The target is a cupredoxin-like domain-containing protein from Alicyclobacillus.

Target sequence: MFQRQARTWPRLAAAAAAVWLGAAMAPQAAAHAATVSYRVVTNEITAKQADGSEKQVYRFDPAVYVATEGDDVELHLFGLKGHDHPFVLEGYNLKGVVHRNEETVLRFQADKPGFFRLLCTAHADAAHEGPMEAYLVVVPKRG

Starting minibinder: GRSREELLFEIFLAVVERGIISPEDFIELLRKSYFLDGNPEEFEKIFEKFKKSPEFQELLKKQ

The predicted pose of the binder on its target:
Amino acid sequence: MFQRQARTWPRLAAAAAAVWLGAAMAPQAAAHAATVSYRVVTNEITAKQADGSEKQVYRFDPAVYVATEGDDVELHLFGLKGHDHPFVLEGYNLKGVVHRNEETVLRFQADKPGFFRLLCTAHADAAHEGPMEAYLVVVPKRG
Amino acid sequence: GRSREELLFEIFLAVVERGIISPEDFIELLRKSYFLDGNPEEFEKIFEKFKKSPEFQELLKKQ
């Protein structure tokens, strides 16, 4: 019996983890701004309704993106499912559209701490195959 | 979609469970952010309920 964890991850993680552990130093993060990067897809899942019917629901996967105040952030949004996904990153006032089979990249500096919603405005609630939302979490920089 | 409760829990795991910030600092960050569009009172209520949960208590034991 094998775990569902794919062979590709242990192979890649082991090599990367070994190098990271050997080279990592805890205090380095306090001295330098970092670049954090997330690969995100627009996904579609089947949700079973109370009456037994099925409904397509859109979401961002993954749904949580963490950065430290001062980091450069890259969100690589790929249109995997659906057609167009107009979006807003609230608080940073960034807008765009994720088109099917295309990548849209948000690049910005995380210059204020807090929780900031990434929302697809075409799928904002359950009545519109949503809510299709995710969160950027910017933690305060330690002084 | 994910529920707001599910999202807040994922955020808590991503920053508190990984040791990025303390639970106290997470509460302060939540309060600072609750004026964004949405339902900041809902986030506070969910977090208070979560603090009483076995999941939170287990995270404290990892300290």
């Amino acid at each position: 019996m094998f775990q569902r964890q794919a062979r590709t991850w242990p192979r890649l993680a082991a090599a990367a983890a070994a190098v990271w552990l050997g080279a990592a130093m805890a205090p380095q993060a306090a001295a330098h701004a970092a670049t954090v990067s997330y690969r995100v897809v627009t996904n579609e899942i089947t949700a079973k309704q109370a009456d037994g019917s099925e409904k397509q629901v859109y979401r961002f996967d993954p749904a949580v993106y963490v950065a430290t105040e001062g980091d450069d952030v890259e969100l690589h949004l790929f249109g995997l499912k659906g057609h167009d996904h107009p979006f807003v990153l609230e608080g940073y006032n960034l807008k765009g559209v994720v088109h099917r089979n295309e990548e849209t990249v948000l690049r910005f500096q995380a210059d204020k701490p807090g929780f900031f919603r990434l929302l697809c405005t075409a799928h904002a609630d359950a009545a519109h195959e949503g809510p299709m939302e995710a969160y950027l979490v910017v933690v305060p920089k330690r002084g | 979609g994910r529920s707001r409760e599910e999202l807040l829990f994922e955020i808590f795991l991503a920053v508190v469970e990984r040791g990025i910030i303390s639970p106290e600092d997470f509460i302060e960050l939540l309060r600072k952010s609750y004026f964004l569009d949405g339902n900041p009172e809902e986030f506070e209520k969910i977090f208070e309920k979560f603090k009483k949960s076995p999941e939170f208590q287990e995270l404290l034991k990892k300290q």

All structures and binding effects described here are computed predictions, not laboratory measurements.

Do the binder changes L7I and L29M reduce predicted affinity relative to the baseline, the best design so far? No, modelled affinity seems steady, so the starting design remains the baseline. In helix 1, binder L7 lies against target E133 and Y135, whereas I7 keeps only Y135. In helix 2, M29 retains leucine's contacts with target G114, F115 and P140 but loses P113 and V139. The pose shifts, yet both side chains stay hydrophobic, which may be why they are tolerated.

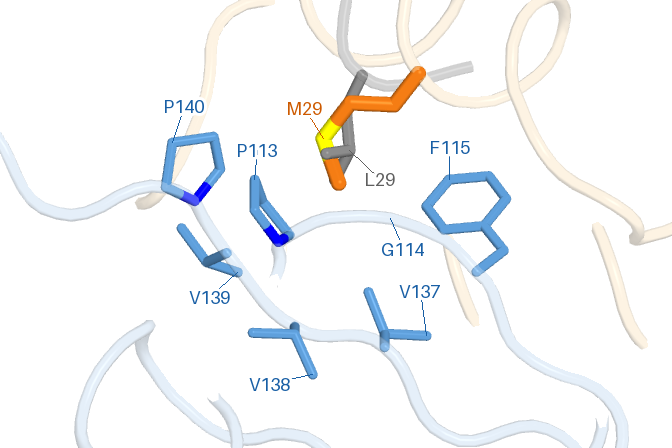
L29M beside target P113 to F115 and V137 to P140, with the old side chain gray, the new one orange and target residues blue. The close-ups each come from a single predicted structure, whose polar contacts are dashed; only those that persist from model to model count as bonds in the text.

For the Y34K mutant, which way does predicted binding move? Upward: modelled binding improves, and Y34K is carried forward. Neither tyrosine nor lysine at this loop position touches the target consistently. Elsewhere, binder R4 gains a hydrogen bond to target Y135 and binder F35 settles against the same ring, while binder S33 loses its hydrogen bond to the target's F115 backbone. The benefit may be indirect, through a rearranged loop.

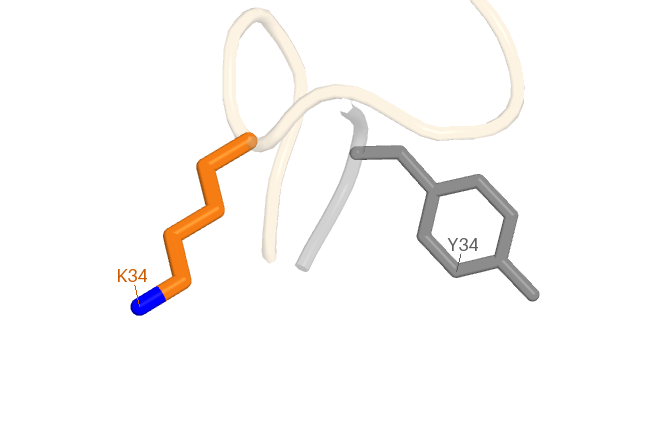
Y34K, with no target residue near enough to be drawn.

Could you tell me whether the mutant with R4K, L7I and K34F loses or gains predicted affinity? It is expected to lose a great deal, and the baseline stands. Binder R4, in helix 1, forms a salt bridge with target E133 and a hydrogen bond with Y135, though it sits near the like-charged target R117. Binder L7 also touches E133 and Y135, while K34 has no steady partner. The mutant cannot be placed reliably on the target, so no contact reveals which change is responsible.

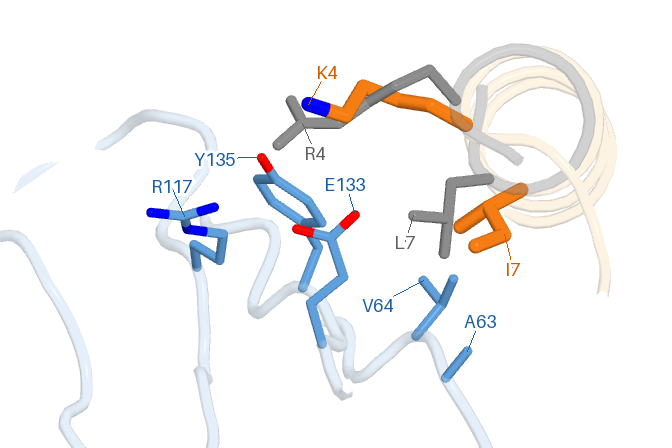
R4K and L7I laid onto the earlier design's pose, near target A63, V64, R117, E133 and Y135.

In your view, is R2V expected to make the binder stick better? No, predicted binding is worse, and the change is dropped. Binder R2, in the opening loop, forms a salt bridge with target D61, hydrogen-bonds to the F60 backbone and rests against A63 and R59, despite sharing the latter's charge. Valine only grazes R59. Its short, uncharged side chain can make neither polar interaction, which probably explains the loss.

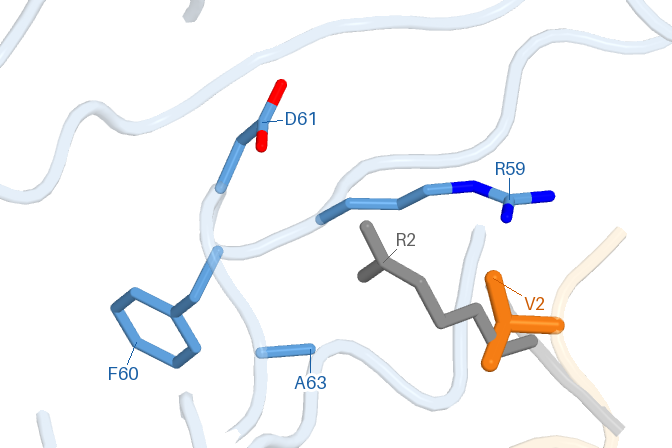
R2V beside target R59, F60, D61 and A63.

Do R2I and V15Y reduce the binder's predicted affinity? Yes, it seems to fall sharply in the prediction, and neither is kept. No dependable pose emerges. Isoleucine cannot reproduce arginine's bonds to target D61 and F60, and tyrosine may be too bulky where binder V15, in helix 1, meets target V66. Either or both could contribute.

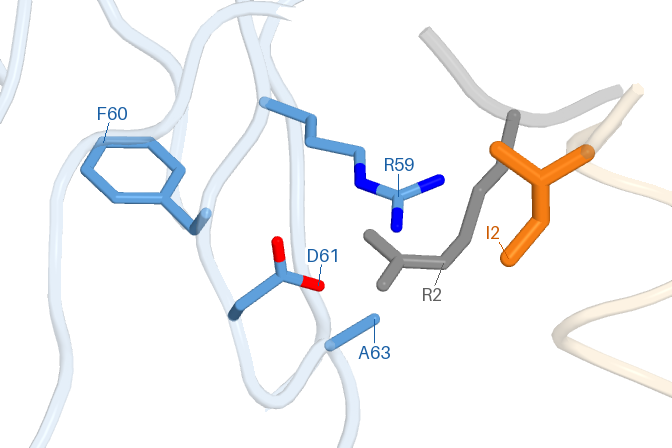
R2I laid onto the earlier design's pose, near target R59, F60, D61 and A63.

For the mutant with R2K, I20L, L29M and L30A, in which direction does computed binding go? Downward: predicted binding deteriorates, so the baseline stays. Binder K2 merely brushes target R59, suggesting that positive charge alone cannot replace arginine's reach and hydrogen bonding. Binder loop residue I20 sits against target V139, whereas L20 only skims V139 and V66. Binder M29 trades target P113 for P140, and A30 still meets target F115. New contacts from binder E10 to target V64 and binder V15 to target V139 apparently do not compensate.

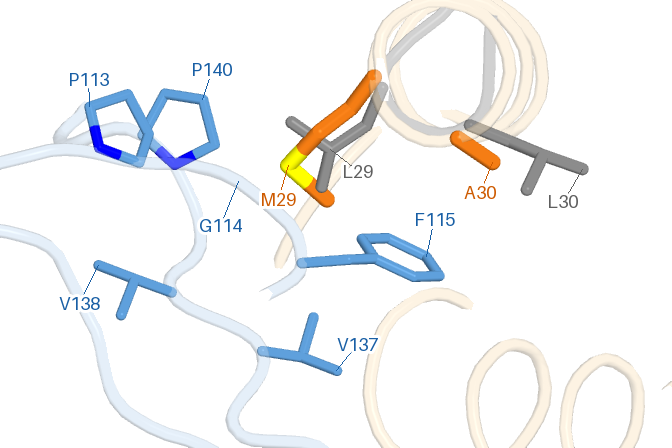
L29M and L30A beside target P113 to F115, V137, V138 and P140.

Would you say the R4K and F26Q mutant loses or gains modelled affinity against the baseline? It is predicted to lose heavily and is set aside. Without a trustworthy pose, only the old contacts offer clues. Lysine may not preserve the bonds from binder R4 to target E133 and Y135. In helix 2, binder F26 lies against target F115, and polar glutamine is plausibly a poor partner for that aromatic ring.

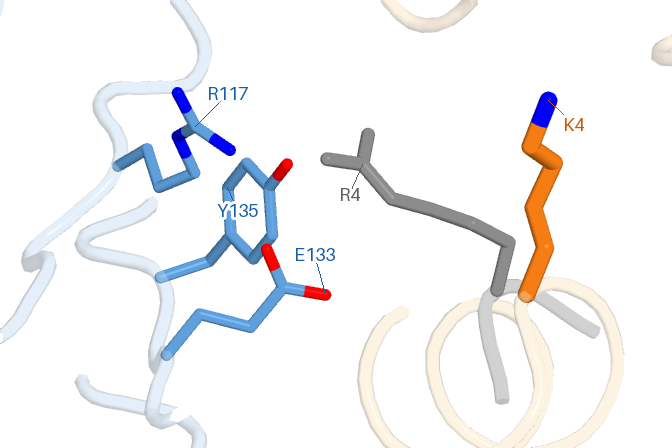
R4K beside target R117, E133 and Y135.

Are R2Q, E10L, L29I and F35W predicted to make the binder stick better? No, computed binding is much worse, and all four are discarded. In the baseline, binder E10 lightly touches target A63 and V64, L29 covers target P113 to F115, and F35 lies against target F115 and Y135. The mutant's placement is uncertain. Glutamine cannot make the salt bridge from binder R2 to target D61, a likely cost, but the other changes could matter too.

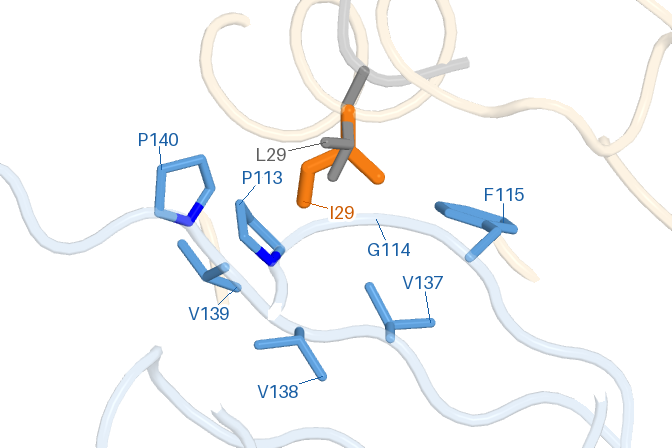
L29I beside target P113 to F115 and V137 to P140.

Does L30K reduce modelled affinity for the target? Yes, predicted affinity decreases, and leucine stays. Binder L30, in helix 2, rests on target F115, which lysine hardly reaches. The pose shifts, and binder R2 loses its hold on target F60, D61 and A63, although binder L8, I20 and K32 pick up target Y135, V66 and P140, respectively. A charge seems ill suited to this hydrophobic spot.

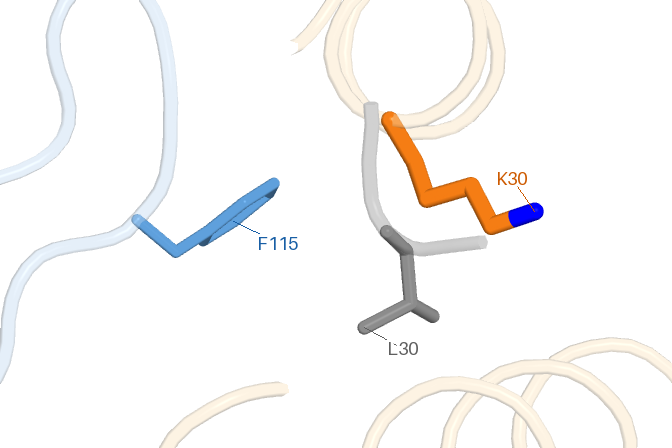
L30K beside target F115.

For the L30A and L59A mutant, what is the direction of any change in predicted binding? Upward: computed binding improves, and both changes join the baseline. Binder A30 keeps the contact with target F115, while binder position 59, in helix 4, has no steady partner before or after. Binder S33 meets target G114 and regains its hydrogen bond to the F115 backbone, and binder R4 loses its bond to target Y135. A smaller nonpolar residue at 30 may let the nearby loop settle, but neither change is tested alone.

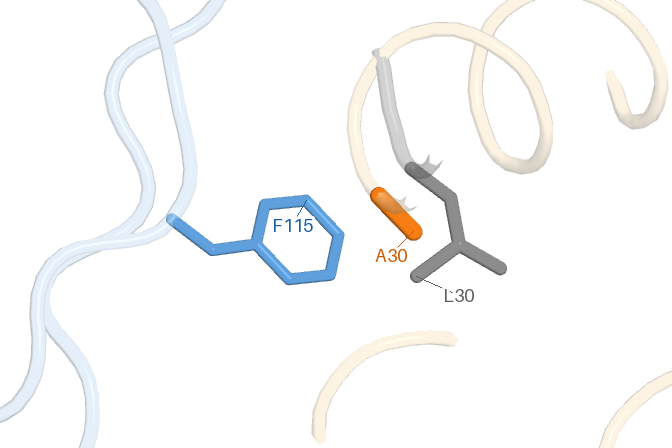
L30A beside target F115.

Can you tell me whether the R18W and D37A mutant loses or gains computed affinity? It suffers a large predicted loss and is not kept. Binder R18, in helix 1, grazes the target's R4, while tryptophan finds no steady partner. Binder loop position 37 swaps a faint contact with target R117 for one with Y135. The pose shifts, separating binder I11 from target V137 and binder V15 from target V66. That lost packing may matter, but the light contacts at the changed positions do not explain it.

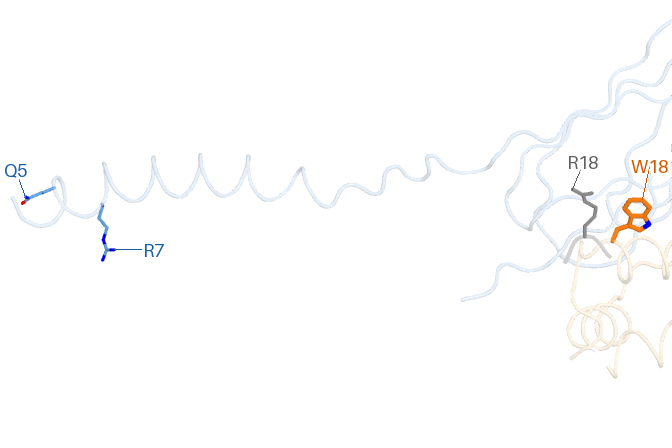
R18W near target Q5 and R7.

Would you expect R4A and D25E to make the binder stick better? Yes, they improve predicted binding, and both are carried forward. In this baseline binder R4 no longer has a steady target contact, and alanine has none either. In helix 2, binder D25 scarcely reaches target R142, whereas E25 forms a salt bridge with it. Glutamate's extra methylene plausibly closes the gap, though R4A may also contribute.

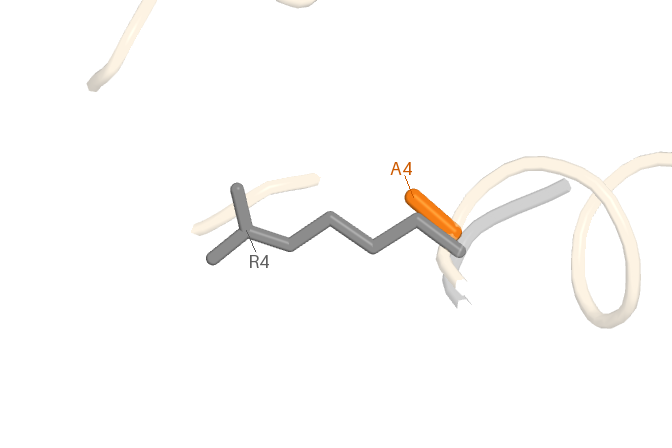
R4A, with no target residue near enough to be drawn.

Do V15T and F35M reduce the binder's computed affinity? Yes, predicted affinity drops steeply, leaving the baseline as it is. Locally little differs: binder T15 still meets target V66, and M35 keeps target F115 and Y135. Binder L8 gains contact with F115, but binder R2 loses target R59, F60 and D61. Losing that anchor may be the cost, although the local contacts do not show why it lets go.

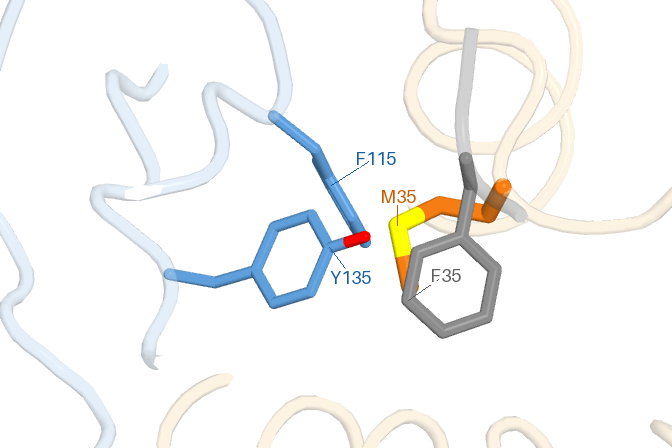
F35M beside target F115 and Y135.

For the A14G and L29V mutant, which way does modelled binding move? Far downward: predicted binding deteriorates badly, and both changes are dropped. There is no reliable pose to inspect. Binder A14 only brushes target V64 and V66, but glycine could destabilize helix 1. Valine is shorter than leucine and less suited to a helix, so it may not cover target P113, G114, F115 and P140 as binder L29 does.

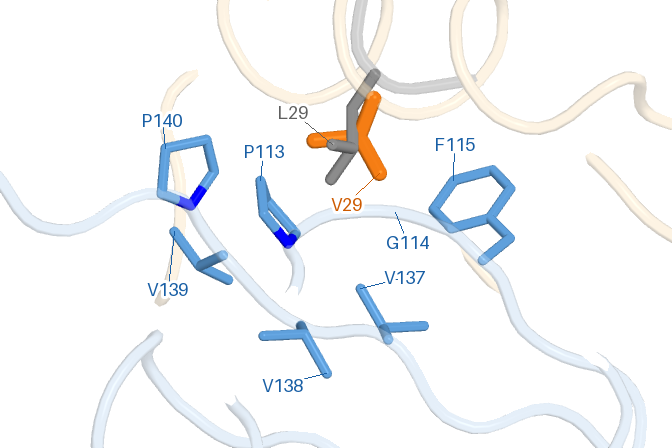
L29V beside target P113 to F115 and V137 to P140.

Could you say whether the mutant with R2K, L29K and A30V loses or gains predicted affinity? It loses much of its modelled affinity, and the baseline holds. The binder adopts a different pose, in which K2 has no steady contact to replace arginine's bonds to target F60 and D61. Binder position 29 leaves target P113 to F115 and P140 for V66, and position 30 moves from target F115 to V139. Weakening the polar anchor while putting a charge on a hydrophobic patch may dislodge the binder, though no change is isolated.

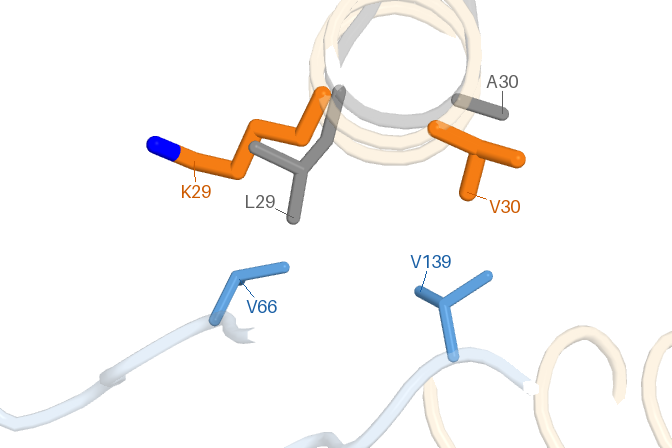
L29K and A30V beside target V66 and V139, with the old binder laid onto the new pose.

In your view, are V15T, L29M and F50L expected to make the binder stick better? Yes, predicted binding improves, and this mutant becomes the baseline. Binder T15 lightly touches target V66 and V137, whereas valine sits against V66. Binder M29 keeps target G114, F115 and P140 but not P113, and position 50, in helix 3, has no steady contact either way. Binder A14 gains packing against target V64, while binder F35 loses target F115. These contacts do not clearly explain the gain. Since V15T and L29M also appear in poorer mutants, context seems to matter.

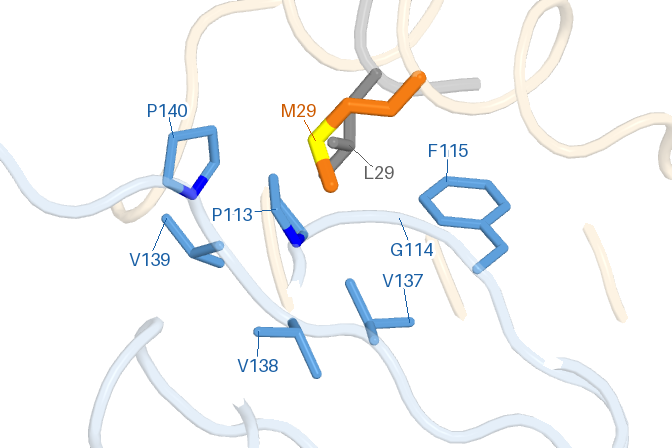
L29M beside target P113 to F115 and V137 to P140.

Do R18Q, I27E, F35M and F56W reduce predicted affinity? No, computed affinity seems to increase, and all four are kept. Binder M35 lies against target Y135 just as phenylalanine does. Binder positions 18, 27 and 56, in helices 1, 2 and 4, have no consistent target partner before or after, so the contacts leave the gain unexplained.

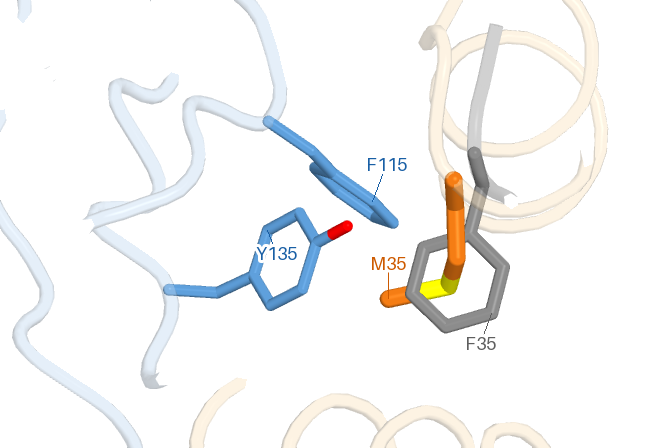
F35M beside target F115 and Y135.

For the mutant with E10P, I21A, F26L and S33D, in which direction does predicted binding go? Sharply downward: modelled binding deteriorates, and none is kept. Binder A21 retains target V139, L26 retains target F115, and D33 adds a hydrogen bond to the F115 backbone. Binder P10 still grazes target V64 but no longer A63. The pose shifts, bringing binder F12 and M35 onto F115, while binder G1 loses its backbone hydrogen bond to target Y58 and R2 loses target R59 and F60. Proline may distort helix 1 and displace the opening loop, though the other changes could contribute.

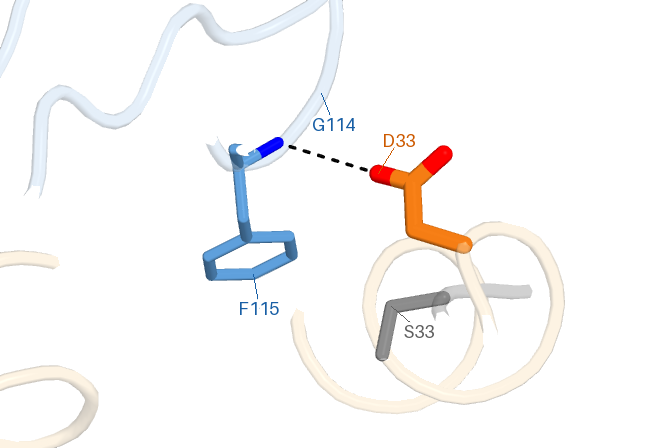
S33D beside target G114 and F115, with the old binder laid onto the new pose.

The best design overall carries R4A, V15T, R18Q, D25E, I27E, L29M, L30A, Y34K, F35M, F50L, F56W and L59A. It has a confidently modelled interface and is predicted to bind far better than the starting design.

Final minibinder: GRSAEELLFEIFLATVEQGIISPEEFEEMARKSKMLDGNPEEFEKIFEKLKKSPEWQEALKKQ

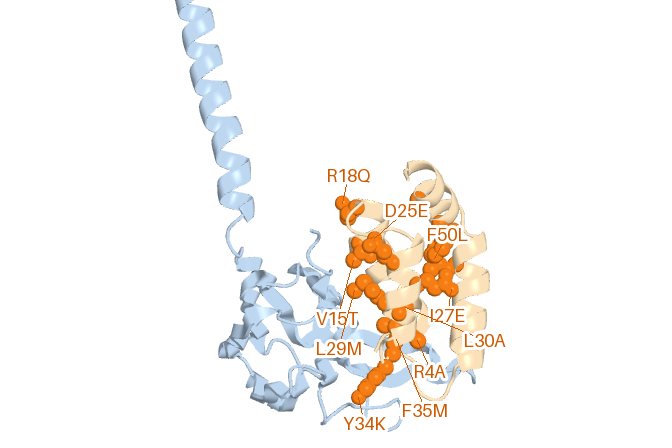
The final complex, with the target pale blue, the binder pale orange and side chains that differ from the start as orange spheres.

The predictions favor a hydrophobic face with polar anchors at its edges. Binder R2 bonds to target D61 and F60, and every mutant replacing it fares worse, even with lysine. Beside it, binder G1 makes backbone hydrogen bonds with target Y58 and P131, while glutamate at binder position 25 reaches target R142.

Between these anchors, the predictions favor mostly nonpolar side chains. Binder L7, I11 and M35 cover target Y135, with I11 also meeting target V64, F115 and V137. Binder I20 and I21 rest on target V139. Target F115 takes binder F26, leucine or methionine at 29, and alanine or leucine at 30, while target V66 takes a compact valine or threonine at 15. The predictions argue against lysine at 30 and, less certainly because those changes come in groups, against lysine or beta-branched residues at 29, a polar residue at 26, bulk at 15, and glycine or proline within helix 1.